User: My nanobody covers a helical patch and neighboring loops on an ADF-H domain-containing protein from Cryptophyceae.

Target: MASGVGVADDCVSVFNDLKLKHSMKYIVYNMNDKMTEIQVMKTGGKEATYEEFLKELPENDCRYGVFDVEYTDPKTKASRNKIAFFIWCPDTAKVRTKMIFASSKDELKKRLVGIACEVQGSDAGDVALETVVDRLQQI

Starting nanobody: QVQLQESGGGLVQPGGSLRLSCAASGSDIRLYLMGWYRQPPGKQREWVATILNDGTLWYADSVKGRFAISRDNAKNTVYLQMNDLKPEDTAVYYCNAFRGLEDSWGQGTQVTVSS

Modelled complex:
């Protein structure tokens, strides 16, 4: 059930390019100025790093994101990739903005088939790479 | 478009309780982020509590543990139970219904906490 917020068509098509073509490492989503539509804000190319992705998560505003995380499978010791979904809502973001992002999350996520885990972040510790990798290794 | 009418405000002593009601008409409250805001004397309106459309409850730090937001879908009504009231809770309390471009407000109900 959406808060009246739509999802722009390219949110899904750009995600499918990431998932199927491996053409980029991350996508950052925001909302339009009127908070009525989720849209692609930025993508990171094939060589983008996790640190570059984290720079796109502002201290005072909300974002959604996806990152194609590479990690070592603890059982097989093989390199693995899994897509993590992020909802970034820091404490200093406007409360209404945080509520709109929280209530709209499932509308976006349901269209992004293939997400392995969801990361909720309000500070750098929540989104640290080792934290995310630990989550992915447990599934 | 949803229309909102608050009730239940009044004068109460510190430590007392009040229950505010927000009766909605014209649309189902489950479609909205339903919330309470307040405007203390001489200050800007501030957020108090919201019930998200999936039922999740959010509270401002200043009221957490003392206030409880709830809804009755059959009566299309949202409530704010206010316990352990303090003088700083004195304000006009407004009900808000938010959905996309819809941002509807009631007329407000006065809550005064004074000895």
């Amino acid at each position: 059930m959406a808060s009246g917020v739509g999802v722009a068509d390219d949110c899904v098509s750009v995600f499918n390019d990431l998932k199927l073509k491996h053409s980029m490492k991350y996508i950052v989503y925001n909302m339009n100025d009127k908070m009525t539509e989720i849209q692609v804000m930025k993508t990171g190319g094939k060589e983008a790093t996790y640190e570059e992705f984290l720079k796109e998560l502002p201290e005072n505003d909300c974002r959604y994101g996806v990152f194609d995380v590479e990690y070592t499978d603890p059982k097989t010791k093989a390199s693995r990739n899994k897509i993590a979904f992020f909802i970034w809502c820091p404490d200093t973001a406007k409360v209404r903005t945080k509520m709109i992002f929280a209530s709209s999350k499932d509308e976006l996520k349901k269209r992004l088939v293939g997400i392995a885990c969801e990361v909720q972040g309000s500070d750098a510790g929540d989104v640290a790479l080792e934290t995310v990798v630990d989550r992915l290794q447990q599934i | 478009q949803v229309q909102l009418q608050e009730s239940g405000g009044g004068l109460v002593q510190p430590g007392g309780s009040l229950r505010l009601s927000c009766a909605a008409s014209g649309s189902d409250i489950r479609l909205y982020l339903m919330g309470w805001y307040r405007q203390p004397p001489g200050k800007q309106r501030e957020w108090v509590a919201t019930i998200l459309n999936d039922g999740t409850l959010w509270y401002a730090d200043s009221v957490k543990g003392r206030f409880a937001i709830s809804r009755d879908n059959a009566k299309n009504t949202v409530y704010l139970q206010m316990n352990d009231l303090k003088p700083e809770d004195t304000a006009v309390y407004y009900c808000n219904a938010f959905r996309g471009l819809e941002d509807s407000w009631g007329q407000g109900t006065q809550v005064t906490v004074s000895s």

Model: All structures and binding effects here are computed, not measured. Numbering runs sequentially along each chain, without an antibody scheme. Each step edits the parent sequence, the best binder so far.

User: Start with F98L and G100R in CDR3. F98 packs against target R96 and I100; G100 grazes target S3, G4 and T36. Is predicted binding stronger or weaker?

Model: Weaker, with no reliable pose. Leucine may cover less surface, or arginine may crowd the loops.

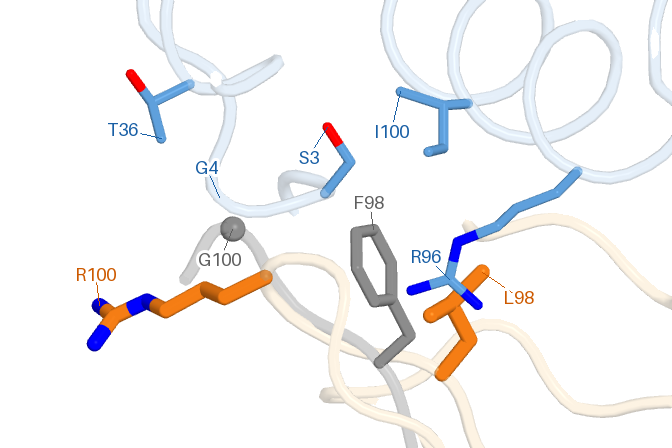
F98L and G100R near target G4, R96 and I100, with old side chains gray, new ones orange and target residues blue. Throughout, dashed lines are the polar contacts of just the one model drawn; a bond that most other predictions lack is treated as absent in the text.

User: What's the predicted verdict on L52I, N96Q and R99G? L52 touches target M99, N96 hydrogen-bonds to target R96, and R99 brushes target S3 and G4.

Model: Unfavorable: weaker binding. The pose is uncertain, but glutamine's extra length could spoil the hydrogen bond.

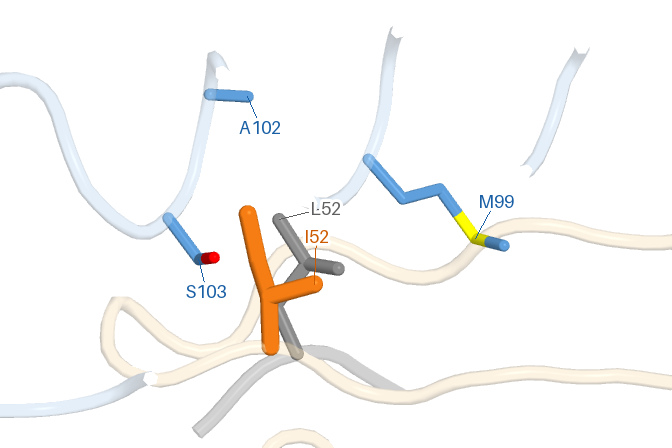
L52I beside target M99, A102 and S103.

User: Are W58K, F98Q and G100A likely to harm binding? W58 lies against target K98, M99 and A102, F98 against target R96 and I100; G100 makes little contact.

Model: Yes, predicted binding falls sharply, without a dependable pose. Losing two aromatic rings probably strips away nonpolar packing.

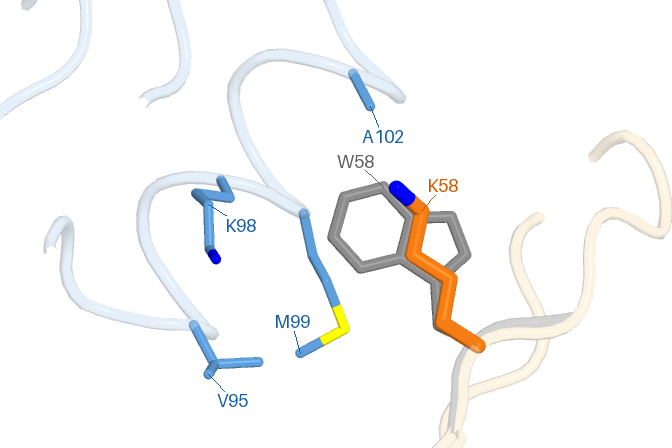
W58K, overlaid on the earlier pose, near target K98, M99 and A102.

User: Label W58L, G100L and D103Y: beneficial, detrimental or neutral? Besides those W58 and G100 contacts, D103 has a salt bridge to target R96.

Model: Strongly detrimental in the prediction, with placement unresolved. Tyrosine cannot replace aspartate's charge, though the edits' effects aren't separable.

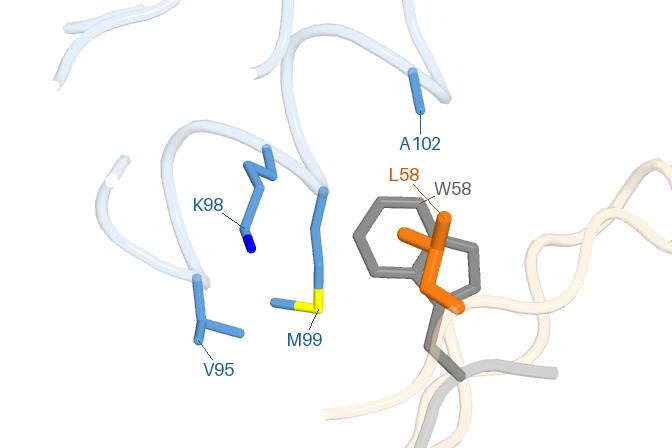
W58L near target K98, M99 and A102.

User: L52Y with D103W: good idea or bad? These replace a contact with target M99 and that salt bridge.

Model: Bad; expected affinity drops steeply, and no convincing pose emerges. Added bulk and lost charge are both plausible causes.

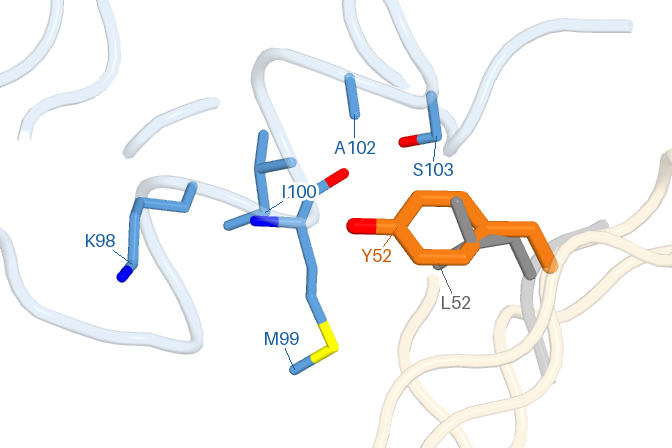
L52Y, overlaid on the earlier pose, near target M99 and S103.

User: Do L52Q, N53Q and G100N improve or worsen binding? L52 meets target M99, N53 hydrogen-bonds to target A2's backbone, and G100 skims the loops.

Model: They worsen predicted binding greatly. The pose is unreliable, though polar amides may suit these surfaces poorly.

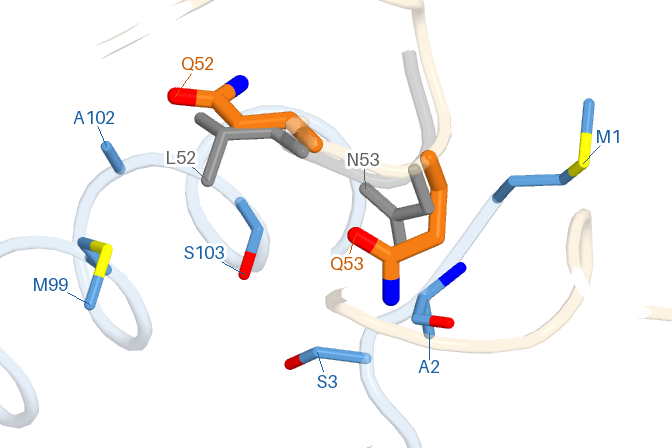
N53Q and L52Q, overlaid on the earlier pose, near target A2 and M99.

User: Stronger or weaker with L33I, N53T and L101V? L33 packs against target M99 and I100, N53 has its backbone bond, and L101 touches target K34 and T36.

Model: Much stronger, as modelled, so this becomes the parent sequence. I33 meets target M99 and S103, and binder R99 gains target G4. T53 and V101 make only glancing contacts, and the backbone bond disappears. These contacts don't readily explain the gain.

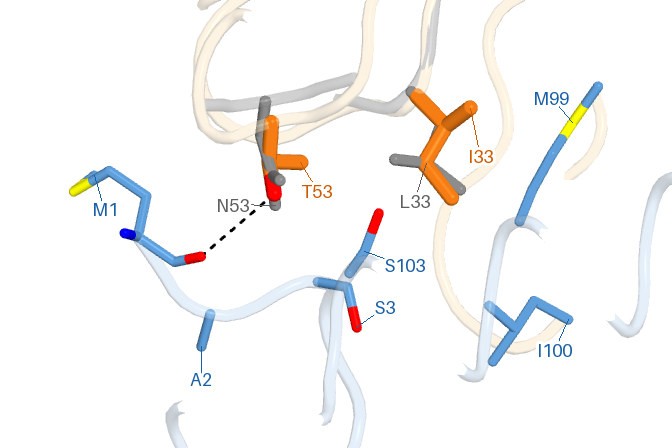
L33I and N53T near target A2, M99 and S103.

User: What's the verdict on T53V? T53 only grazes target A2 and S103.

Model: No real predicted change, so T53 stays. The similarly shaped valine grazes the same residues, suggesting the hydroxyl contributes little here.

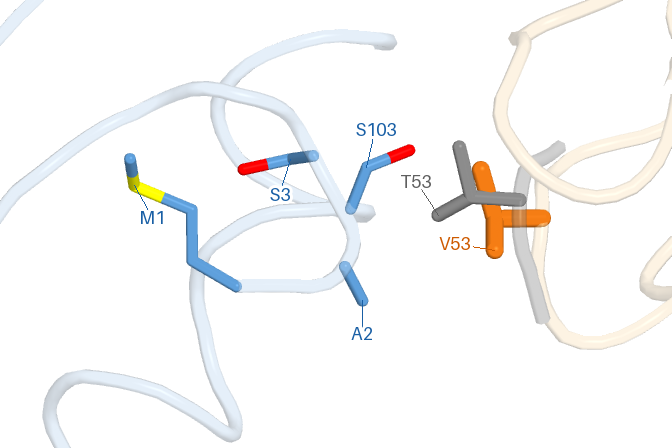
T53V near target A2 and S103.

User: Are L52Y and F98Y likely harmful? L52 rests on target M99, F98 on target R96 and I100.

Model: Yes, very harmful in the prediction, with no trustworthy pose. Position 52 may lack room for a ring, or position 98 for a hydroxyl.

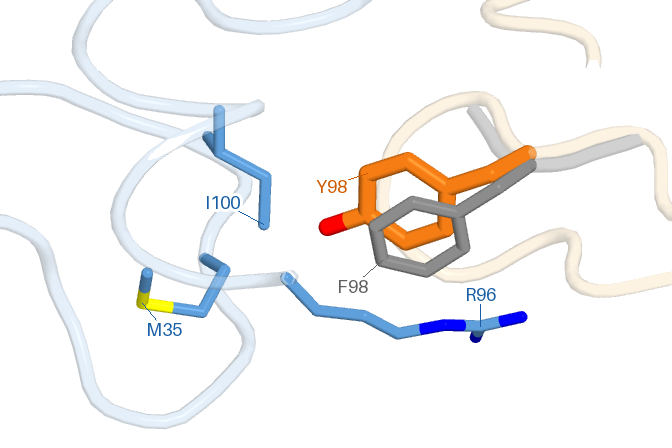
F98Y, overlaid on the earlier pose, near target M35, R96 and I100.

User: Choose a label for I33F with G100L. I33 contacts target M99 and S103; G100 brushes target S3, G4 and M35.

Model: Beneficial, by prediction, and the pair enters the parent sequence. F33 adds target I100, and L100 packs against target G4, V5 and T36, although binder R99 loses target G4. Larger nonpolar side chains probably fill spare space. G100L's earlier poor showing may have reflected its companion edits.

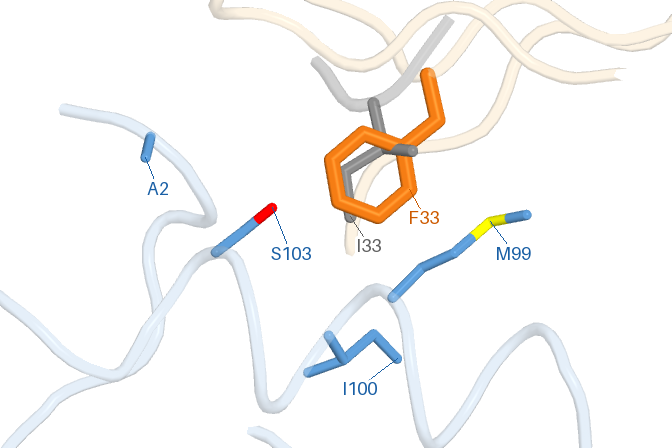
I33F near target M99, I100 and S103.

User: Good or bad to restore the originals with F33L, T53N and L100G? F33 covers target M99, I100 and S103, T53 grazes target A2, and L100 contacts target G4, V5 and T36.

Model: Bad; modelled affinity falls a long way. L33 keeps the same partners and N53 regains its backbone bond, but G100 hardly reaches the loops. That bond apparently cannot offset the combined changes.

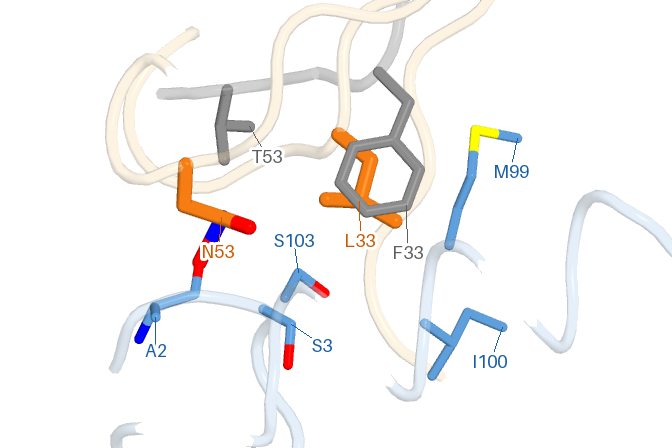
F33L and T53N near target A2, M99 and S103.

User: Do F33R, L52P and D103V improve or worsen things? F33 and L52 both touch target M99, and D103 pairs with target R96.

Model: Predicted binding worsens greatly, leaving the pose uncertain. Charge beside methionine, a proline-constrained backbone and the missing salt bridge could each contribute.

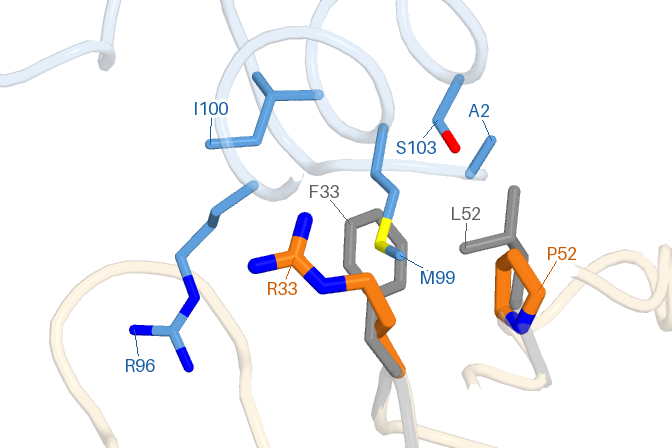
F33R and L52P, overlaid on the earlier pose, near target R96 and M99.

User: L52M alone, where leucine meets target M99: stronger or weaker?

Model: Weaker, computationally. M52 keeps target M99 and adds S103, so the contacts don't explain the loss. Leucine's compact, branched shape may fit better.

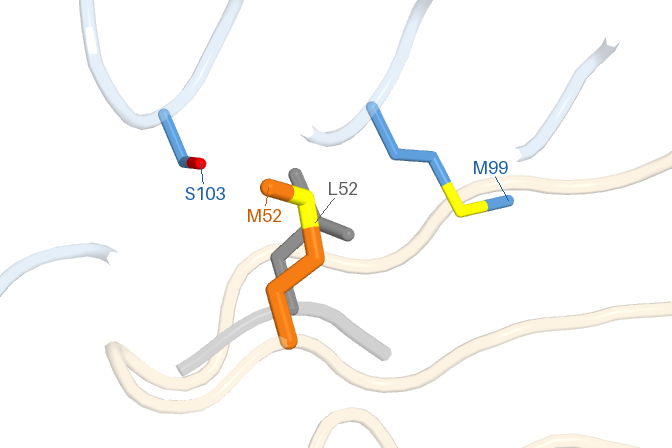
L52M beside target M99 and S103.

User: Your verdict on W58F and L100F? W58 spans target K98, M99 and A102; L100 sits against target G4, V5 and T36.

Model: Unfavorable: far weaker predicted binding, with no clear placement. Phenylalanine may be too small at 58 or too bulky at 100.

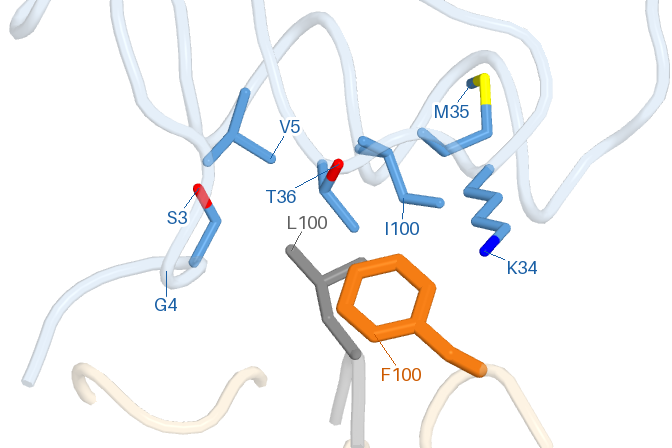
L100F near target G4, V5 and T36.

User: Are L52E, F98N and L100H likely harmful? The old residues touch, respectively, target M99, target R96 and I100, and target G4, V5 and T36.

Model: Yes, severely, in the prediction. No pose is dependable, but making three nonpolar positions polar probably undermines packing.

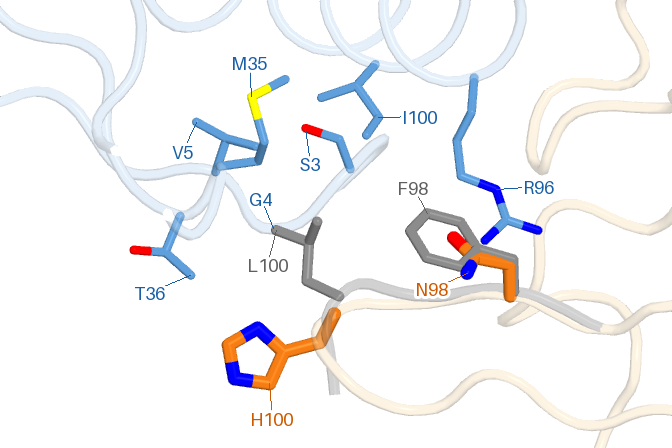
L100H and F98N, overlaid on the earlier pose, near target V5, R96 and I100.

User: How would you label T53V on the current parent sequence? T53 just brushes target A2.

Model: Beneficial, as computed, and it carries forward. V53 packs against target M1 and A2. Binder F98 gains target M99 and V101 gains target K34, while F33 loses target I100 and L52 loosens from target M99. This edit was neutral before, so F33 and L100 may position the binder to use valine's extra methyl.

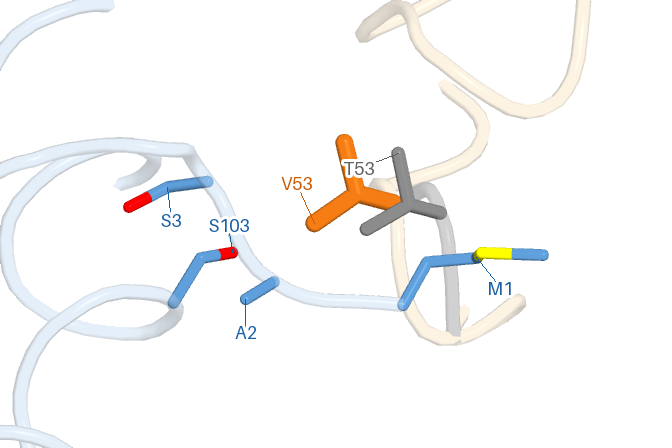
T53V near target M1 and A2.

User: F33Y, F98E and L100Q: good idea or bad? F33 contacts target S3, M99 and S103; F98, target R96, M99 and I100; L100, target G4, V5 and T36.

Model: Bad; expected affinity plunges and the binder adopts a different pose. Y33 and E98 touch target V113, E98 forms a salt bridge with target K19, and Q100 hydrogen-bonds to target K110's backbone. These apparently compensate poorly for the original packing.

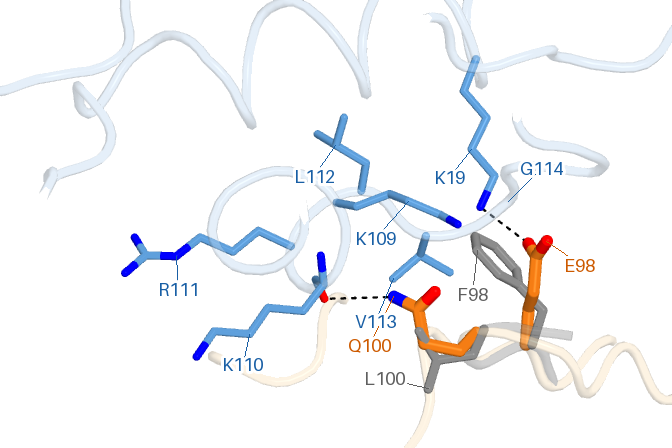
L100Q and F98E, with the old binder overlaid on the new pose, near target K19, K110 and V113.

User: Do L52N and D54P improve or worsen binding? L52 now grazes target M99 and S103, and D54 grazes target M1.

Model: They worsen it greatly in the model. N52 hydrogen-bonds to target S103, P54 meets target A2 and F33 regains target I100, but W58 loses target K98 and A102. A reshaped CDR2 may displace the tryptophan.

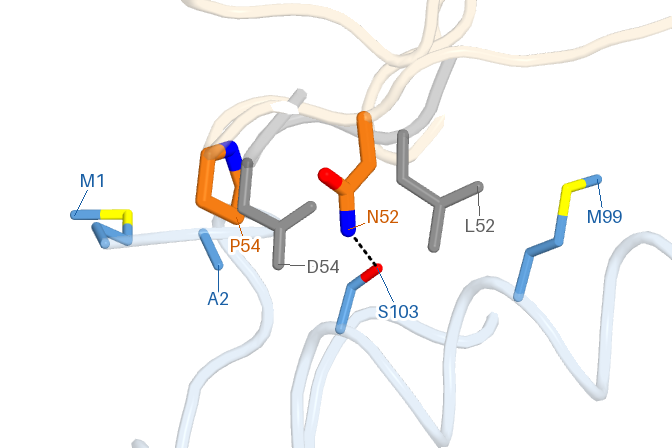
L52N and D54P near target A2, M99 and S103.

User: Which design comes out best?

Model: The parent sequence carrying L33F, N53V, G100L and L101V, with a confidently modelled interface and far stronger predicted binding than the start: QVQLQESGGGLVQPGGSLRLSCAASGSDIRLYFMGWYRQPPGKQREWVATILVDGTLWYADSVKGRFAISRDNAKNTVYLQMNDLKPEDTAVYYCNAFRLVEDSWGQGTQVTVSS

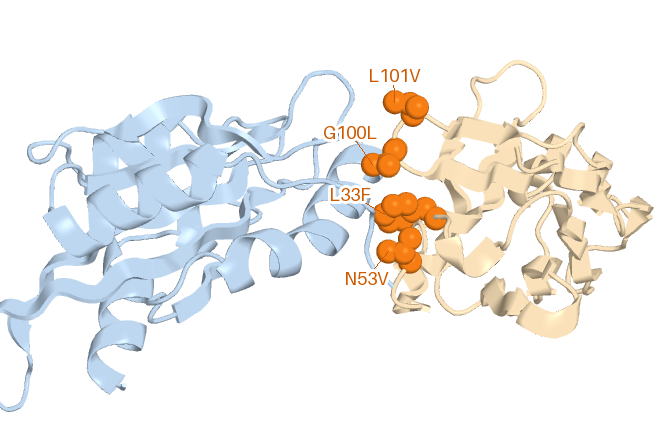
The final complex, with the target pale blue, the binder pale orange and changed side chains as orange spheres.

User: What does this target want from a binder?

Model: The predictions favor nonpolar cover around target M99, supplied by binder F33, W47, T50, W58 and F98. Target R96 takes polar partners: a hydrogen bond from binder N96 and a salt bridge from D103. The target's loops suit aliphatic side chains, with V53 against its M1 and A2, L100 against its G4, V5 and T36, and V101 against its K34.

They also favor keeping leucine at binder 52, and disfavor shrinking W58, removing D103's charge or making the packing positions polar. Most of that evidence comes from combined edits, so individual preferences remain inferences.